# Design review: a nanobody against an Alicyclobacillus acetyltransferase

## The starting interface

The starting design was a nanobody (VHH) that sat across a helix and a neighbouring strand of its target, protein acetyllysine N-acetyltransferase from Alicyclobacillus. All structures and effects on binding here were computed predictions, presumably reasonable guesses but never measured.

Target sequence: MDDVVAGVPLRRLFQPTLWREQPLEAFEAFRIIAREWQRKRPNRAHLALAHADVPVVTQNIDGLHRAAGSKRVIELHGNLRELRCDACGGIFQSALAWKEALPKCPTCGDVLRPGFVLEGEEVRHIARALDWVTEARGLLIVGTELQMTPVRELYEVARRRNVPIAWVGDHAEDWVPYLLGGASGSDSLFCPGEV

Starting nanobody: QVQLQESGGGLVQPGGSLRLSCIASGRTDNIFVVGWFRQVPGKERTFVSGIFLDSGNTYYVNSVKGRFTISRDRAKNTVYLQMNSLKPEDTAVYYCAAIVLYSRPTYWGQGTQVTVSS

Here is the predicted structure of the unmutated complex.
Amino acid sequence: MDDVVAGVPLRRLFQPTLWREQPLEAFEAFRIIAREWQRKRPNRAHLALAHADVPVVTQNIDGLHRAAGSKRVIELHGNLRELRCDACGGIFQSALAWKEALPKCPTCGDVLRPGFVLEGEEVRHIARALDWVTEARGLLIVGTELQMTPVRELYEVARRRNVPIAWVGDHAEDWVPYLLGGASGSDSLFCPGEV
Amino acid sequence: QVQLQESGGGLVQPGGSLRLSCIASGRTDNIFVVGWFRQVPGKERTFVSGIFLDSGNTYYVNSVKGRFTISRDRAKNTVYLQMNSLKPEDTAVYYCAAIVLYSRPTYWGQGTQVTVSS
């Protein structure tokens, strides 16, 4: 992500220092990105995964798997639809960011932060994601990203269990619908960051 | 590593037939699915047909159903695309592609030209 939004390089939006040191600028950039997110639509791979009722573990924060109708989605890096309060643990809708330049926690008054995972923070729901992979009869990895724990750990668990693992890098909108239609009863898939 | 090589393209009149071959070499034992894509200049590659090597299950896009048949010869590590009743709109560069279990990238051949012209 090399774009600049509201005077902030897009990559900085994932850095805790931006939110701590320049929260007004961070929220201005956040509002622009969140509105763009509301215009995005699921692609053919999102829809195929939802129609097949495949469990999805994703690093994407755009919410498109849920928008496509996927019922079992783990968002390892959180999402753009939520804000969080680090002081009290409250979770709120991002709509609060439309009303105020610097959104405050309705419960305790502290400044809110984005609902997505920032650099250096732990991913979310990893134990549940590991449970899903442990029960999987096959793993479909969509995208190019396996460089970070815990995504690599999910792959390693599947590898140790000798489940079939297929990796789709490009053309996921073409491959995924057909792979799901032809797989021999496989009911578990993984979408690590691109679809 | 898997290398894919297409062959069998050429010039044919409408209504004619061609048979494309995709020969796989290298570490071929984990090839899961082989697909054919085609590309018209200036456009993205689009899926045509695919086959799962173990089960033999096949898939076709609607525009080629009934005209194209995908098949495999496992002893020769070769996948074929039999193209019958060819139309001018089938003119494209045809690529084979493979998804290999436990391997990161999708593997692509270099393509073979199919031209359907009267």

Numbering is sequential along each chain and follows no antibody scheme.

On the helix, target Trp175 was surrounded by binder Val33, Phe37, Ala97, Ile99 and Thr106. Target Tyr178 met binder Phe47 and Tyr59, while target Leu179 met binder Val33, Phe52 and Ile99. CDR3 reached the strand, where its Tyr102 formed a backbone hydrogen bond with target Ile165 and its Arg104 lay against target Trp167.

Each step edited the template, meaning the best design so far, and was compared with it.

## CDR3 at target Trp167

Step 1, S103P with R104K, ranked far lower, so the starting design stayed the template. Binder Ser103 had grazed target Trp167 and Arg104 had rested on it, but the edited nanobody could not be placed reliably. Lysine lacks arginine's flat group for stacking on a ring, and proline constrains the backbone, so either could have been responsible.

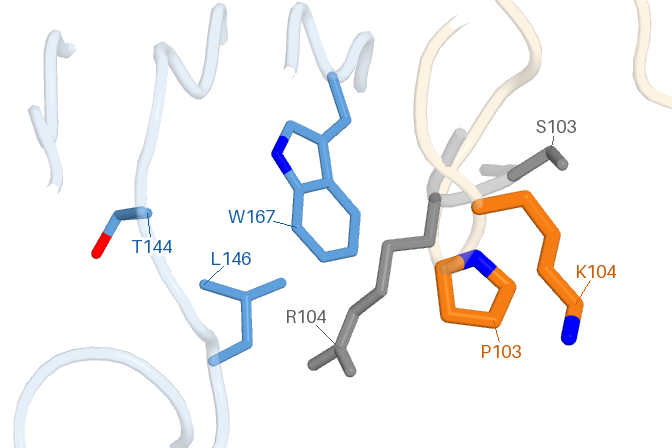
R104K and S103P near target Thr144, Leu146 and Trp167, with old side chains gray, new ones orange and target residues blue. Only one of the repeated predictions is pictured each time, with dashes for its possible hydrogen bonds; a bond that most other predictions lack is treated as absent in the text.

## The loops along the target helix

Step 2, V33A with F52L, was predicted to strengthen binding and became the template. In CDR1, Val33 had contacted target Trp175 and Leu179, and in CDR2, Phe52 had contacted target Leu179 and Gly182. Both smaller replacements met target Tyr178 instead. Together they may have made room for its ring.

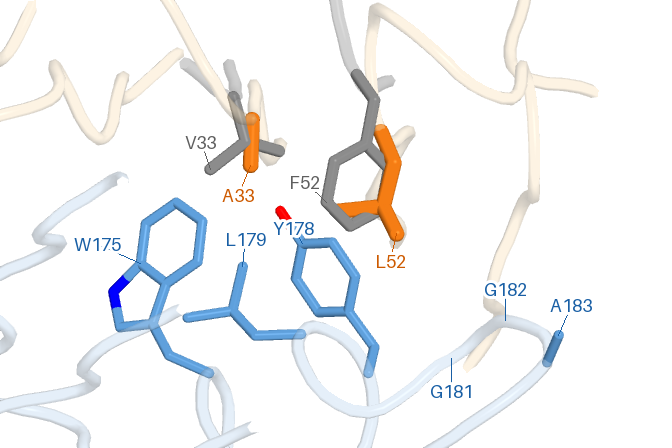
F52L and V33A beside target Trp175, Tyr178, Leu179 and Gly182.

Step 3 introduced V34P and N57S, ranked higher and was carried forward. Binder Val34 had only brushed target Trp175 and Tyr178, whereas the Pro34 backbone hydrogen-bonded to Tyr178. Proline may have held CDR1 in a shape suited to that bond, though it was not tested alone. Binder position 57 lost its faint contact with target Gly181 and Gly182. Elsewhere, binder Ile99 and Thr106 regained target Leu179 and Trp175 respectively, and binder Phe32 left target Ala166.

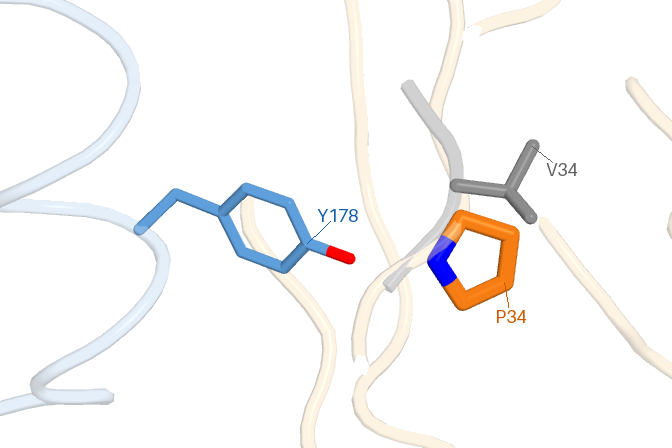
V34P beside target Tyr178.

In step 4, S57N, Y59E, I99L and P105R together were predicted to boost binding, giving a new template. Binder Glu59 kept the tyrosine's contact with target Tyr178 but exchanged Pro177 for Gly181. Binder Leu99 stayed on the hydrophobic target pair Trp175 and Leu179, while target Ala166 passed from binder positions 99 and 101 to Phe32. The restored Asn57 only skimmed target Gly182, and binder position 105 had no lasting contact before or after. These small shifts did not clearly explain the gain.

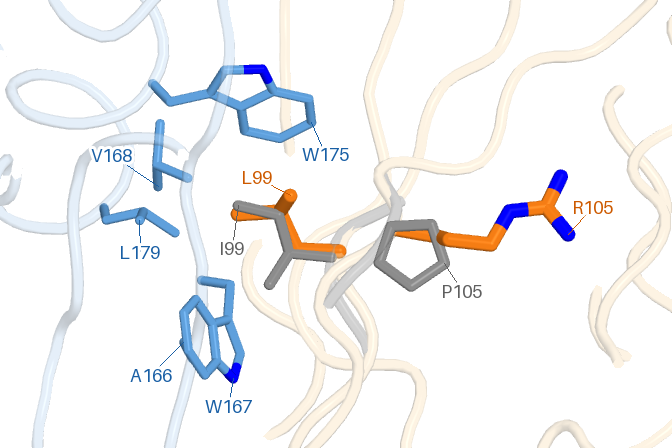
I99L and P105R with target Ala166, Trp175 and Leu179.

Step 5, I31L with I51F, left predicted binding about unchanged and was not kept. Neither residue at binder position 31 engaged the target steadily. Position 51 hydrogen-bonded to target Tyr178 through its backbone both before and after, which may explain why a different side chain was tolerated. Binder Phe37 lost contact with target His171.

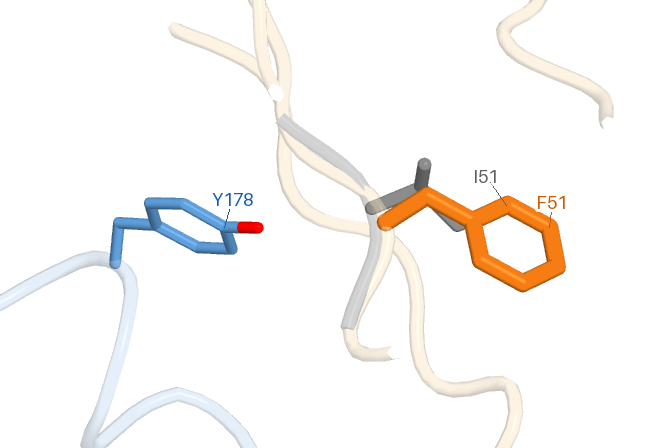
I51F beside target Tyr178.

The reversions E59Y and L99I in step 6 ranked about level with the template, which was retained. Binder Tyr59 traded target Gly181 for Pro177 and hydrogen-bonded to target Arg44, while Ile99 traded target Leu179 for Ala166. The added hydrogen bond brought no net benefit, and the two residue pairs appeared interchangeable here.

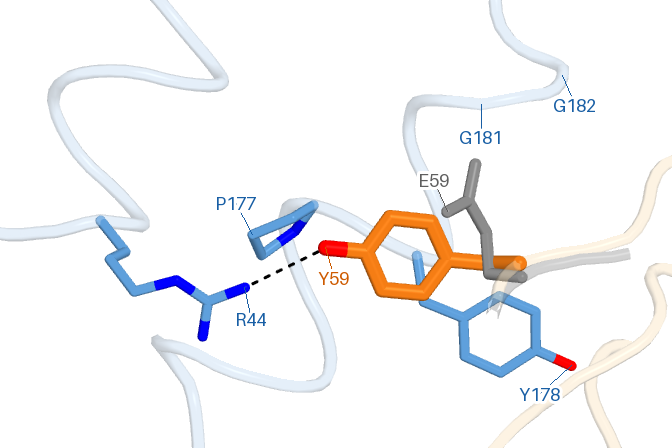
E59Y with target Arg44, Pro177, Tyr178 and Gly181.

Step 7 combined P34V and L52F with E59Y and L99I, was predicted to weaken binding greatly, and was dropped. Binder Val34 lost the backbone bond to target Tyr178, and Phe52 moved from that ring to target Leu179 and Gly182. Binder Tyr59 and Ile99 still reached target Tyr178 and Trp175 respectively. Because those two edits had been neutral together in step 6, the loss pointed to P34V, L52F or both, probably through a looser hold on Tyr178.

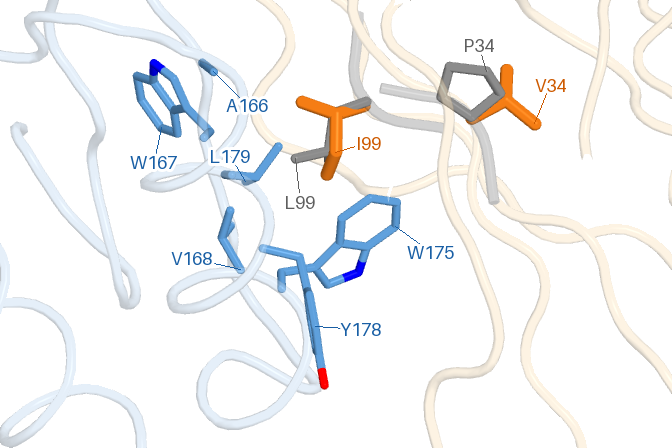
L99I and P34V with target Ala166, Trp175, Tyr178 and Leu179.

## CDR3 between the strand and the helix

With A97V and Y102S, step 8 ranked lower and was set aside. Binder Tyr102 had lain across target Arg159, Val163, Pro164 and Ile165 and hydrogen-bonded to the Val163 backbone. Serine kept only the backbone bond to Ile165. Losing the ring was a plausible cause, although Val97, still against target Trp175, may have contributed. Binder Phe37 also lost target Asp174.

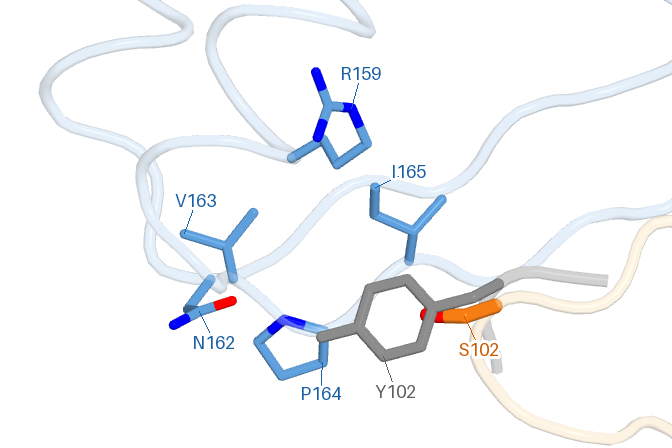
Y102S with target Arg159, Val163, Pro164 and Ile165.

Step 9, P34F with T106V, was predicted to diminish binding sharply, and the template stood. Binder Phe34 kept the backbone bond to target Tyr178, and Val106 still met target Trp175. Farther away, binder Leu101 lost target Pro164 and Tyr102 lost target Val163. The contacts hardly accounted for so large a drop, but proline's compact, rigid shape may have mattered beyond the bond itself.

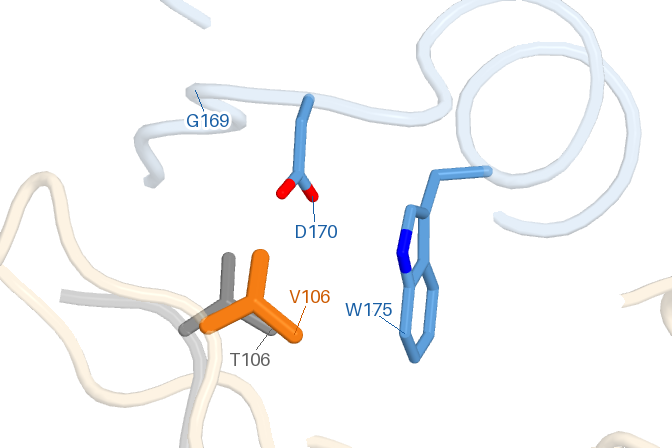
T106V near target Gly169, Asp170 and Trp175.

Step 10 paired L99W with Y102F, ranked far lower and was discarded. Binder Leu99 had fitted against target Trp175 and Leu179, and Tyr102 around target Pro164, but no trustworthy complex emerged after the edits. Tryptophan may have been too large for its site, while phenylalanine removed the tyrosine's hydroxyl.

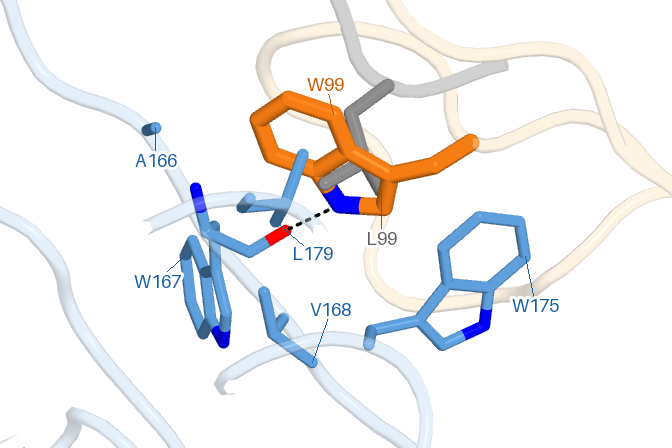
L99W among target Ala166, Val168, Trp175 and Leu179.

In step 11, L99F and R104L were predicted to weaken binding severely and were not adopted. Again the nanobody's placement was too uncertain to yield contacts. An aromatic ring at binder position 99 may have crowded target Trp175, or leucine may have replaced arginine poorly against target Trp167. The pairing could not separate these explanations.

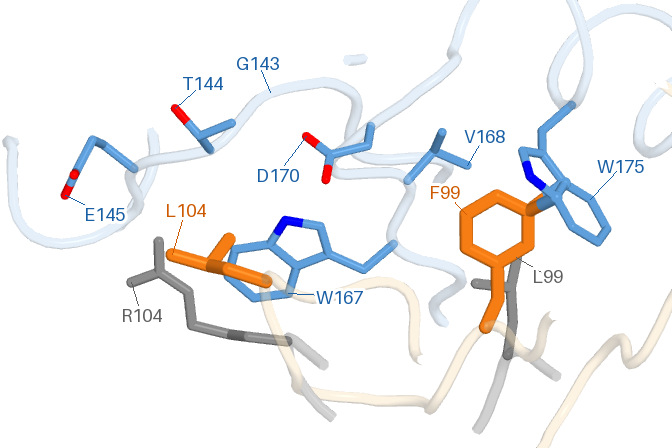
L99F and R104L with target Trp167, Val168 and Trp175.

Step 12, S103K with T106V, ranked lower, leaving the template in place. Like the residues they replaced, binder Lys103 only grazed target Trp167 and Val106 rested on target Trp175. Binder Leu99 even gained target Val168, so the contacts did not explain the decline.

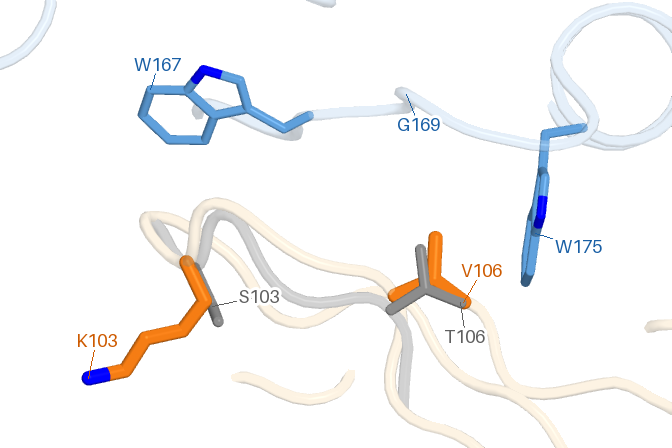
T106V and S103K near target Trp167, Gly169 and Trp175.

## Around target Tyr178 and Ile165

G35L and L52H, in step 13, were predicted to diminish binding greatly and were not kept. Binder Gly35 had made no stable contact, whereas Leu35 pressed against target Trp175 and Tyr178. Binder His52 kept Tyr178 and added target Leu179 and Gly182. Meanwhile binder Glu59 lost target Gly181 and Leu101 lost target Pro164. The extra bulk may have filled space that the helix needed.

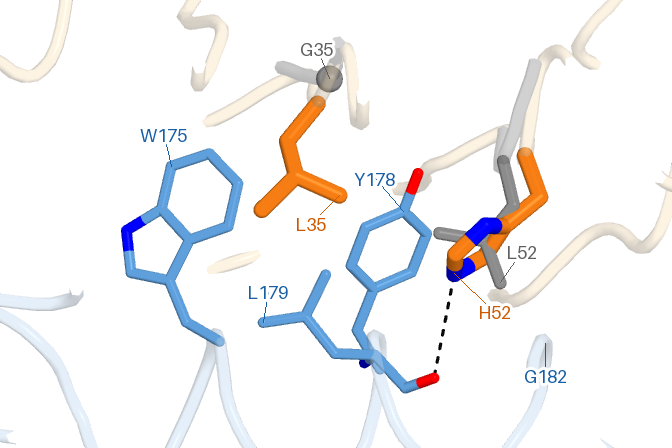
L52H and G35L with target Trp175, Tyr178, Leu179 and Gly182.

Step 14 made P34Y, I51L, E59N and Y102F, ranked far lower and was dropped. Binder Tyr34 lost the backbone bond to target Tyr178, although Leu51 kept its own and Asn59 still touched that residue. Binder Phe102 held target Pro164 and Ile165 but lost Arg159 and the bond to Val163, consistent with the missing hydroxyl. Binder Ala97 and Thr106 also came away from target Trp175. New hydrogen bonds from binder Leu52 and Asn57 evidently did not compensate.

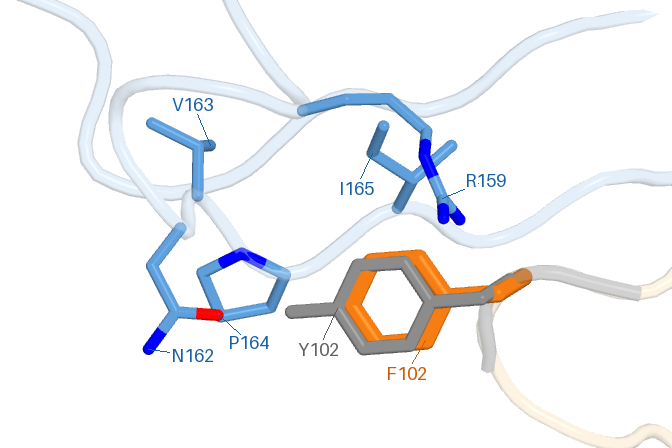
Y102F with target Arg159, Val163, Pro164 and Ile165.

Step 15, comprising A33V, L52A, L99I and Y102N, was predicted to weaken binding substantially and was not carried forward. Binder Val33 added target Trp175 and Leu179, Ala52 scarcely reached target Tyr178, and Ile99 exchanged target Leu179 for Val168. Binder Asn102 hydrogen-bonded to the backbone of target Ile165 but lost the tyrosine's broad contact surface. Poorer packing at both sites was a likely cause, with no single edit isolated.

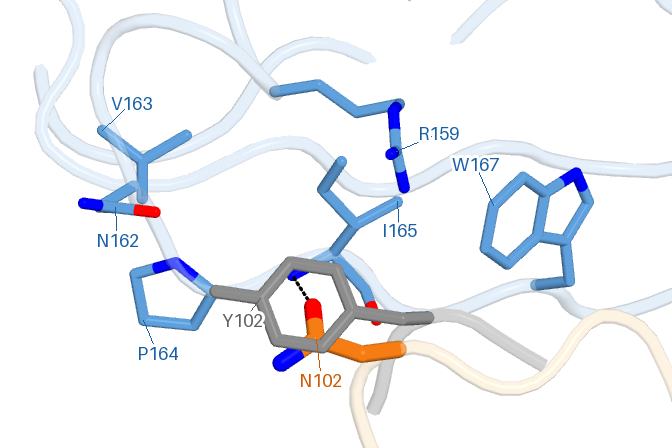
Y102N with target Arg159, Val163, Pro164, Ile165 and Trp167.

## The whole interface

The best design was the template from step 4, which ranked far higher than the start and had a confidently predicted interface. It carried V33A, V34P, F52L, Y59E, I99L and P105R.

Final nanobody: QVQLQESGGGLVQPGGSLRLSCIASGRTDNIFAPGWFRQVPGKERTFVSGILLDSGNTEYVNSVKGRFTISRDRAKNTVYLQMNSLKPEDTAVYYCAALVLYSRRTYWGQGTQVTVSS

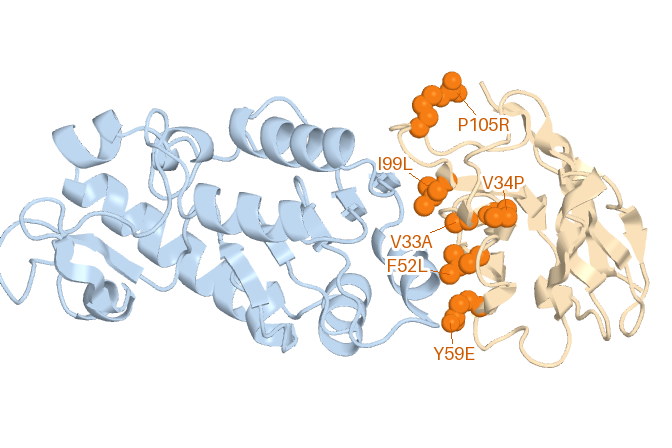
The final complex, with the target pale blue, the binder pale orange and side chains that differ from the start as orange spheres.

The predictions favored a binder that enclosed target Tyr178 with a small Ala33, a rigid Pro34 and a medium aliphatic Leu52, supported by backbone hydrogen bonds from positions 34 and 51. Against target Trp175 they favored leucine or isoleucine at binder position 99, alongside Ala97 and Thr106, with the unedited framework residues Phe37 and Phe47 covering the helix. At the strand they favored keeping binder Tyr102, with both ring and hydroxyl, and Arg104 against target Trp167. Binder positions 31, 51 and 59 tolerated some change.

The choices to avoid, all inferred from combined edits, were aromatic residues at binder positions 52 or 99, bulk at 35, proline or lysine at 103, valine at 106, and replacement of Pro34, Tyr102 or Arg104.